# Mutating a nanobody against a Methanobrevibacter Mrr protein

The target is the Mrr restriction system protein from Methanobrevibacter, possibly a single domain of it.

Target sequence: MVSDIIDYPSDNFFKLIIDLLVSMGYGGGRKQTQSNLKIMDNKTIFVEGIINEDILGLRKIYLKAIQSKDNISQDEIQDFMKKLNTCNAENGILITTSDFEINEFTKNNNIRLINGSELINLISEYGT

Starting nanobody, numbered sequentially along the chain: EVQLVESGGGLVQAGGSLRLSCVASGIDISDDFLAWYRQPPGNERDWVATINANGTNYADSVKGRFTVSRDNAKNTLYLQMNSLEPEDTATYYCWDLDDDIWGQGTLVTVSS

A model of the two together, with the target as the first chain:
Amino acid sequence: MVSDIIDYPSDNFFKLIIDLLVSMGYGGGRKQTQSNLKIMDNKTIFVEGIINEDILGLRKIYLKAIQSKDNISQDEIQDFMKKLNTCNAENGILITTSDFEINEFTKNNNIRLINGSELINLISEYGT
Amino acid sequence: EVQLVESGGGLVQAGGSLRLSCVASGIDISDDFLAWYRQPPGNERDWVATINANGTNYADSVKGRFTVSRDNAKNTLYLQMNSLEPEDTATYYCWDLDDDIWGQGTLVTVSS
Repeated sequence: MVSDIIDYPSDNFFKLIIDLLVSMGYGGGRKQTQSNLKIMDNKTIFVEGIINEDILGLRKIYLKAIQSKDNISQDEIQDFMKKLNTCNAENGILITTSDFEINEFTKNNNIRLINGSELINLISEYGT
Repeated sequence: EVQLVESGGGLVQAGGSLRLSCVASGIDISDDFLAWYRQPPGNERDWVATINANGTNYADSVKGRFTVSRDNAKNTLYLQMNSLEPEDTATYYCWDLDDDIWGQGTLVTVSS
């Protein structure tokens, strides 16, 4: 269980997501990345936006990171994919502090699903 | 000295209005990612509103009643709070993400 992150105040969660993305080389710089992401409040706190893939900014990524104790349903994954298909982005990254309900039904090369365990591993590898 | 200082809190009747200020010293907050948070008594802090270079965003509970703005000439962030409800009672904090600093807070008490 990634209980510490699930219980973060939303400011800490928001900063964590930005720090991680920047450390992994996404977003085109810290200022650009934080300008393109928003804190959202719809049942749960989440971070959402369209960021640059890298410093060149030619390609975009649709990013959503959900701070929740509940697993992400198939319907929520489908909604994410629908929004990716209608926005100005080539790829999507969907992050949760929990897990995904058995819904890897799509072999969509355009999205990356990151659960809480994977998120912790990424923070350990790229975090400071 | 780098700091953020909130002011404008106080006791107000339900339905009333207050304007909070957050004055920055030692840093320039122009174009920064700025936010208002609030901490109700005995509870965790809640996000209220954000302003950055691309615009503003609000928590659902305050949308339509609160307005965040900034005055770059005065290096000051504002929160205009209208139609206040007892549930808005909290200590209000400003946060600058770019420099990762918080103010010490200003207490708002809304009485019925």

All structures and binding changes described here are computed predictions, not laboratory measurements.

## Contacts of the three CDR loops

In the first trial, if D31N and F33M are introduced into the binder's CDR1, binding is predicted to weaken sharply. In the starting design, D31 makes a backbone hydrogen bond with target K31, and F33 rests against target F14. The variant cannot be placed reliably on the target. Losing a charge near the lysine or exchanging a rigid ring for a flexible chain could each be responsible. The starting sequence remains the working design, the best so far and the basis for the next trial.

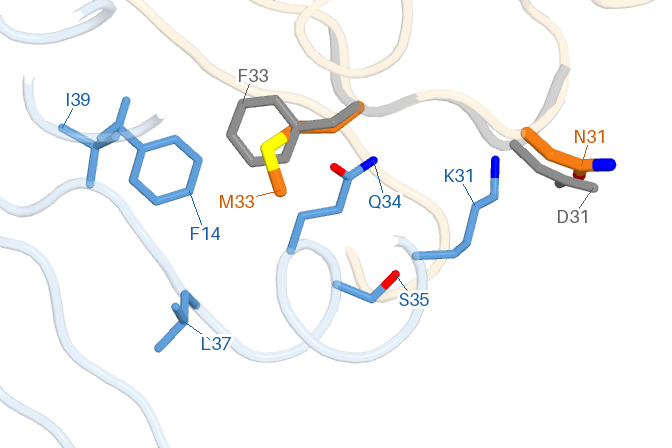
D31N and F33M overlaid on the earlier pose near target F14 and K31, with old side chains gray, new ones orange and target residues blue. Only one of the repeated predictions is pictured each time, with dashes for its possible hydrogen bonds; only those that persist from model to model count as bonds in the text.

For D98S with D100Q, in CDR3, the computed verdict is strongly detrimental. Binder D98 forms a salt bridge with target K31 and a hydrogen bond with Q34, while binder D100 lies against target K15 and pairs with its charge. Neutral replacements can make neither salt bridge, which may explain why no dependable complex emerges. Both aspartates stay.

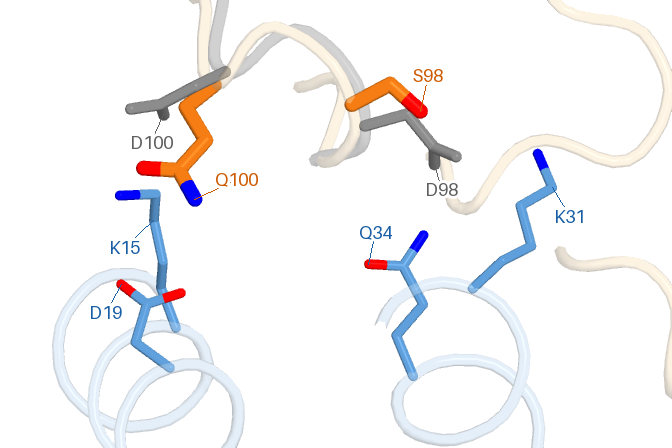
D98S and D100Q overlaid on the earlier pose, with target K15, K31 and Q34.

Following N54V, the binder is expected to hold the target far less tightly. This CDR2 asparagine hydrogen-bonds to the backbone of target S35, whereas the valine variant finds no clear binding position. Valine lacks a polar group, and its branched shape may also suit the loop poorly.

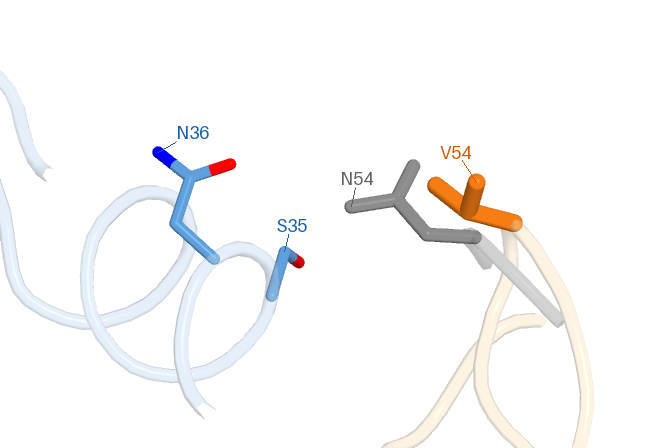
N54V overlaid on the earlier pose, beside target S35 and N36.

## CDR3 against the target's helices

The L97G variant, set against the working design, is predicted to be a much weaker binder. L97 sits against target F14, K15 and Q34, and with glycine the placement becomes uncertain. Removing the side chain probably leaves a gap between these helical residues and loosens CDR3.

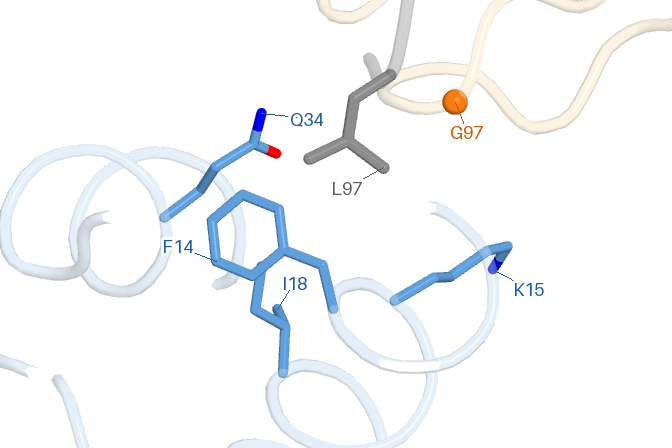
L97G with target F14, K15, I18 and Q34.

Introduced together, L97Y and D98Q give a predicted affinity that is severely compromised. The pair puts a hydroxyl-bearing ring where leucine meets target F14, K15 and Q34, and removes the charge that pairs with target K31. No trustworthy complex results, and the trial cannot show whether tyrosine alone would be tolerated.

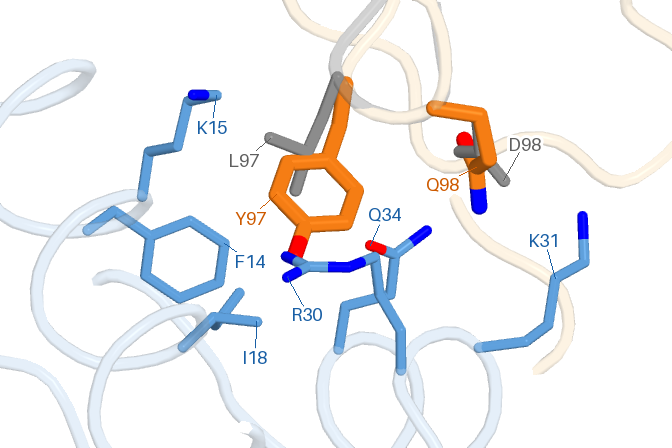
L97Y and D98Q overlaid on the earlier pose, near target F14, K15, K31 and Q34.

If L97F is introduced alone, binding is predicted to improve. Phenylalanine keeps the contacts with target F14, K15 and Q34 and also reaches I18 and R30. The larger nonpolar ring appears to fill the site more completely, since even lysine and arginine offer hydrocarbon stems to lean on. Elsewhere, binder D31 gains a backbone hydrogen bond with target Q34, binder N52 bonds to the backbone of target L37, and binder W95 meets target K15. L97F enters the working design.

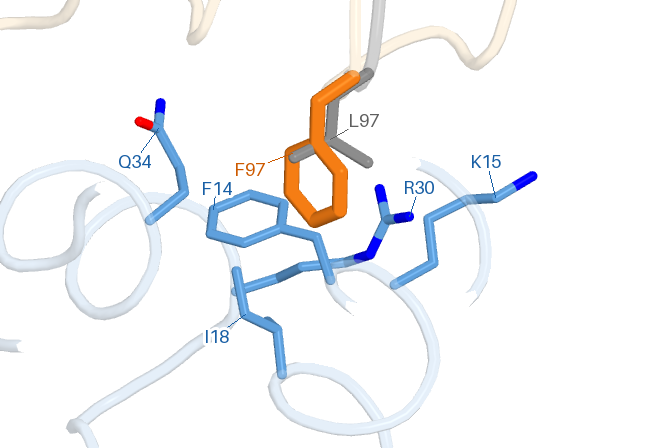
L97F among target F14, K15, I18, R30 and Q34.

The next trial combines F97I with D100S, and the modelled effect is highly detrimental. Isoleucine gives up the ring that spans target F14, K15, I18, R30 and Q34, and serine cannot form the salt bridge with target K15. Either loss could account for the lack of a settled pose.

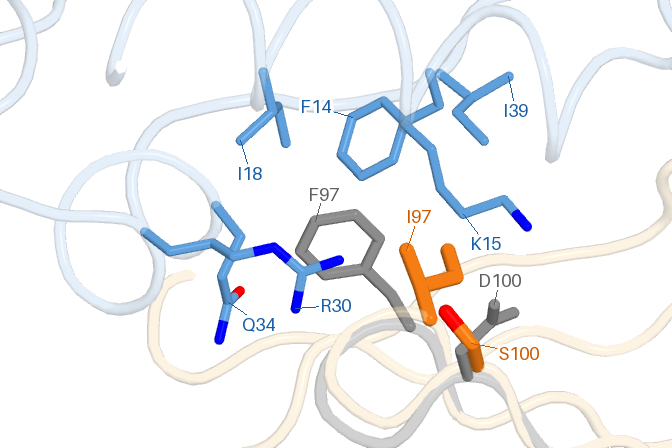
F97I and D100S overlaid on the earlier pose, near target K15, I18 and R30.

## CDR1, CDR2 and the base of CDR3

Following F33I, the binder is predicted to attach much less tightly. In the working design, F33 touches target F14, Q34 and I39, but the isoleucine variant has no well-defined placement. Because isoleucine is also nonpolar, shape is a likely issue: it branches next to the backbone, which phenylalanine does not.

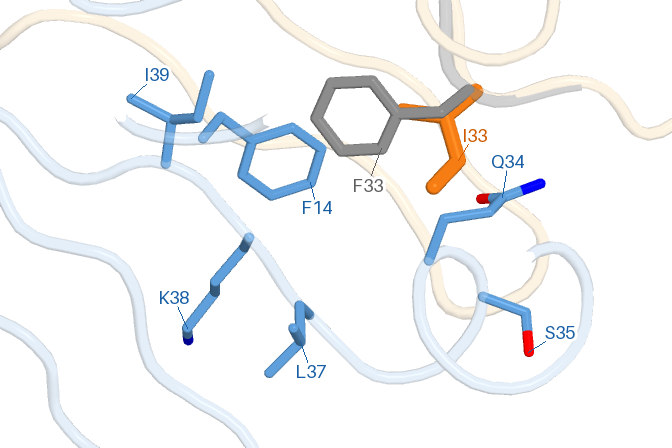
F33I overlaid on the earlier pose, with target F14, Q34 and I39.

With S30W and F33N, the variant is computed to be a far weaker binder than the working design. Binder S30 only grazes target K31, so tryptophan adds bulk at the rim, while asparagine brings a polar amide to the largely nonpolar site by target F14 and I39. The complex is no longer predicted reliably, and neither mutation can be singled out.

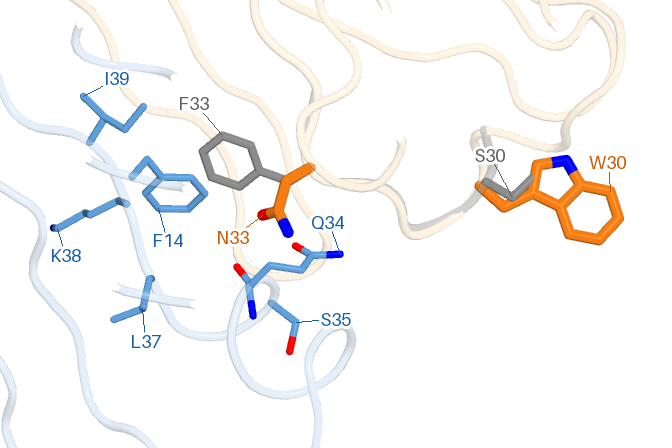
S30W and F33N overlaid on the earlier pose, with target F14, Q34 and I39.

Introduced into CDR2, N52Y greatly reduces the expected affinity. N52 hydrogen-bonds to the backbone of target Q34 and L37 and lies against S35. With tyrosine the binder adopts a different pose, in which Y52 touches target I50 and C87 and bonds to the backbone of N88. The ring probably does not fit where the small amide does, and the new contacts evidently fail to compensate.

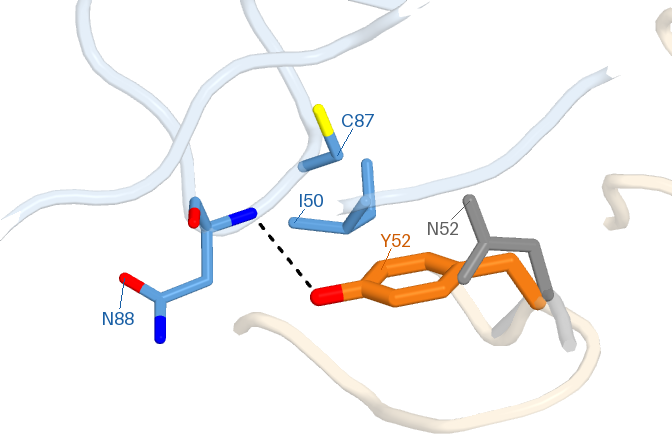
N52Y with the earlier binder overlaid on the new pose, beside target I50, C87 and N88.

If W95Q is introduced at the base of CDR3, predicted binding falls steeply. Tryptophan covers target D11, F14 and K15 with a broad, flat surface. Glutamine presumably offers too little of this, and no convincing complex is found.

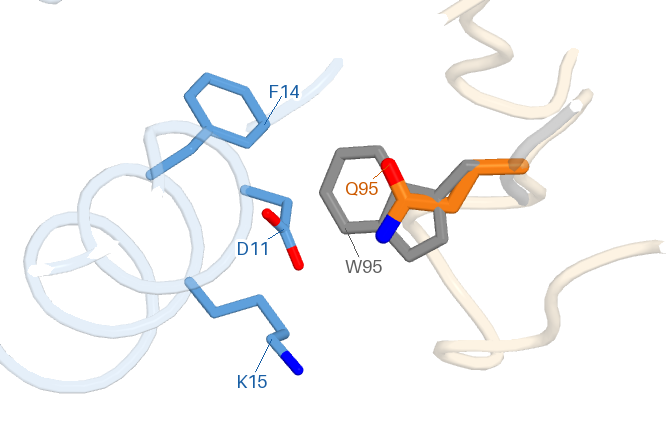
W95Q overlaid on the earlier pose, facing target D11, F14 and K15.

For F33Q with N52H, the prediction is strongly unfavorable. Glutamine places a polar group where the binder meets target F14 and I39, and histidine may not reproduce the asparagine's hydrogen bonds to the backbone of target Q34 and L37. With the pose unresolved, their separate effects are unknown.

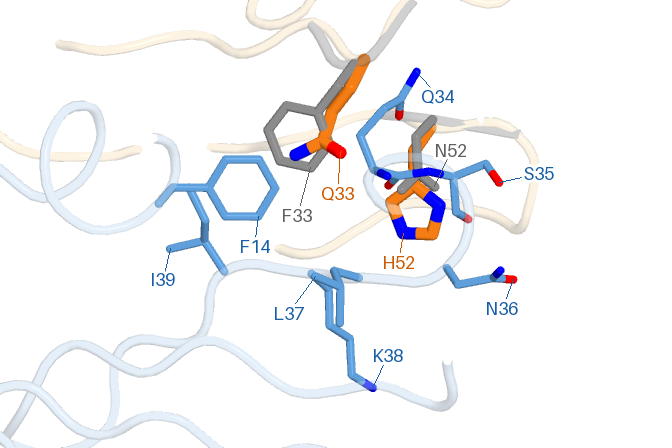
F33Q and N52H overlaid on the earlier pose, near target F14, Q34, L37 and I39.

Following D31Q and N54L, the binder is expected to bind far less tightly, and its position becomes uncertain. Binder D31 makes backbone hydrogen bonds with target K31 and Q34, which glutamine could in principle retain, and N54 now only brushes target S35 and N36. These contacts do not readily explain so large a loss.

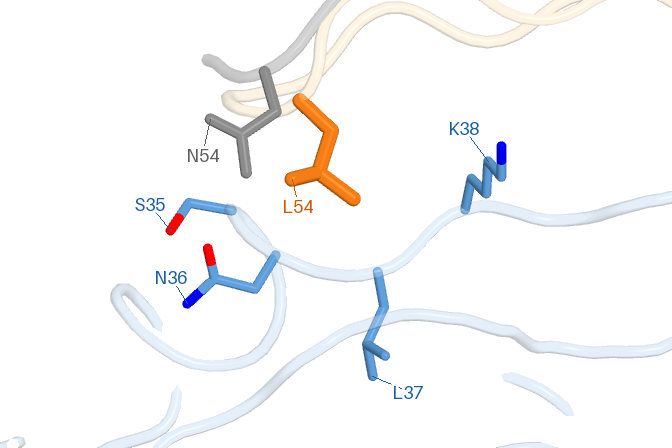
N54L overlaid on the earlier pose, beside target S35 and N36.

The N52R variant is predicted to be a much poorer binder than the working design, with no dependable placement. Arginine can donate hydrogen bonds, but it is probably too long to reach the backbone of target Q34 and L37 as asparagine does. As with tyrosine, a close fit seems to be lost.

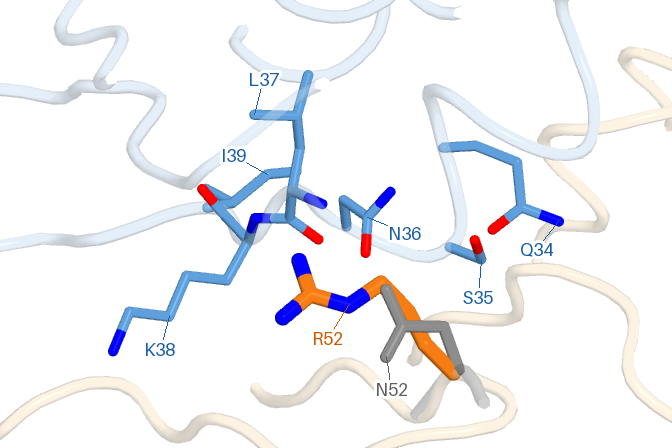
N52R overlaid on the earlier pose, with target Q34, S35 and L37.

## The surface around target K15, R30 and Q34

Introduced together, F33L in CDR1 and D99Y in CDR3 improve the predicted affinity. Leucine keeps the contacts with target Q34 and I39 but no longer reaches F14. Binder D99 has no consistent partner, and its tyrosine replacement only skims target R30. Meanwhile, binder A53 comes to rest on target S35, and binder N54 gains a backbone-to-backbone hydrogen bond with S35 and contact with N36. Binder D31 loses its bond to target K31, and binder F97 its contact with target F14.

The smaller leucine, which unlike isoleucine branches away from the backbone, may let CDR2 settle closer. Neither mutation is tested alone, however, so the gain belongs to the pair, and both join the working design.

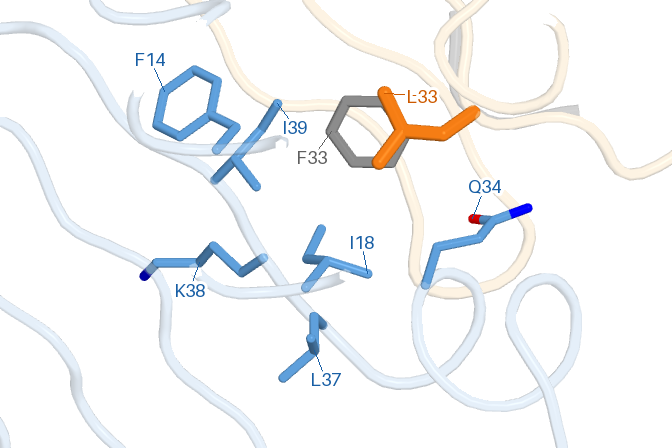
F33L with target F14, Q34 and I39.

If N52S and D98T are then introduced, binding is predicted to weaken greatly, leaving no clear pose. Serine may be too short for the bonds that N52 makes to the backbone of target Q34 and L37. Threonine lacks the charge of D98, which now pairs with target K31, touches and hydrogen-bonds to Q34, and makes a backbone hydrogen bond with R30.

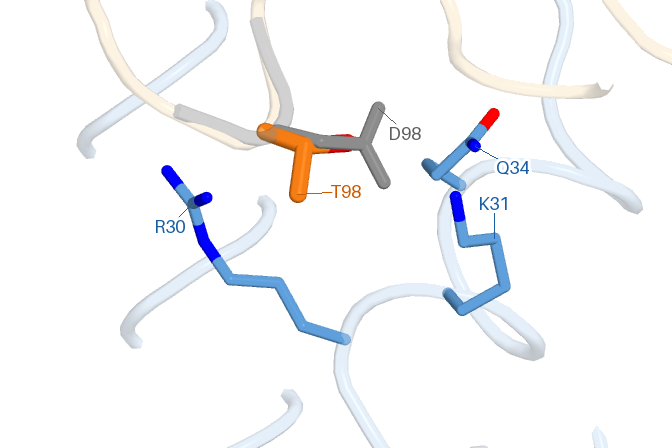
D98T overlaid on the earlier pose, near target R30, K31 and Q34.

The computed verdict on D98G is severely detrimental, and the variant cannot be positioned with confidence. Glycine removes the salt bridge to target K31 and the side-chain contacts with Q34, and may make the loop more mobile. This single mutation suggests that losing D98 could have been enough to undo the earlier pairs that replaced it.

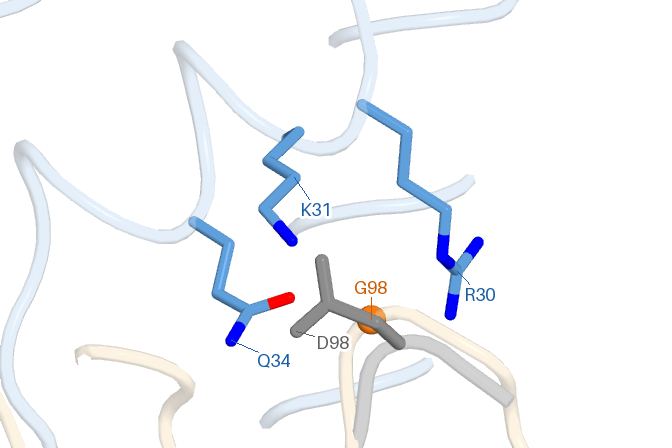
D98G with target R30, K31 and Q34.

Following W95R, the binder is expected to grip the target much less tightly. W95 lies against target D11 and K15. Arginine might in principle pair with D11, but it would also bring a positive charge near K15, and no reliable complex appears. Together with W95Q, this suggests that the broad ring matters more here than polar bonding.

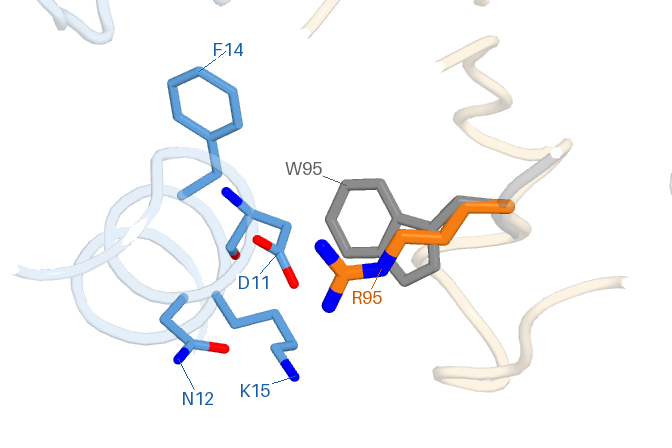
W95R overlaid on the earlier pose, near target D11, F14 and K15.

## What the target favors

The best design carries F33L, L97F and D99Y. It is predicted to bind far better than the starting nanobody, with a confidently modelled interface.

Final sequence: EVQLVESGGGLVQAGGSLRLSCVASGIDISDDLLAWYRQPPGNERDWVATINANGTNYADSVKGRFTVSRDNAKNTLYLQMNSLEPEDTATYYCWDFDYDIWGQGTLVTVSS

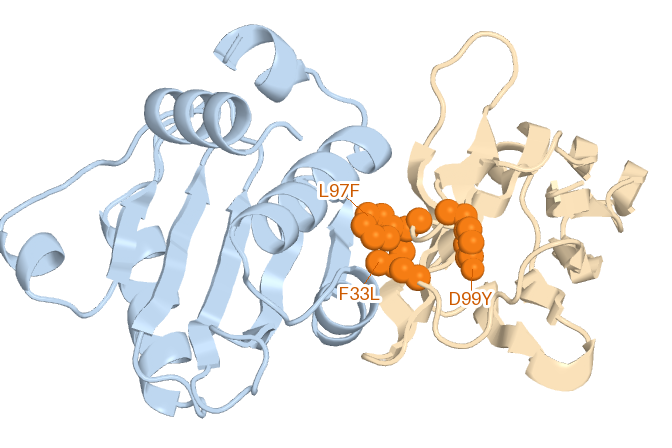
The final complex, with the target pale blue, the binder pale orange and side chains that differ from the start shown as orange spheres.

The predictions favor large ring side chains in CDR3: tryptophan at binder position 95, over target D11 and K15, and phenylalanine at 97, among target K15, I18, R30 and Q34. Around them, the binder's acidic residues meet the target's lysines, with D32 and D98 pairing with K31 and D100 with K15. The evidence is most direct for D98, since D100 is changed only alongside other mutations and D32 is never varied.

In CDR2, the predictions favor asparagine at 52 and 54, against the stretch from target Q34 to L37. Binder position 33, facing target Q34 and I39, suits phenylalanine or, in the company of Y99, leucine. The binder's framework adds further contacts, with Y37 and W102 at target D11, W47 at M40 and D41, and D60 at N42, although no trial tests them.

The changes to avoid, on these predictions, are stripping the side chain from binder position 97 or 98, putting a flexible polar residue at 95, enlarging 52, and placing isoleucine at 33 or valine at 54.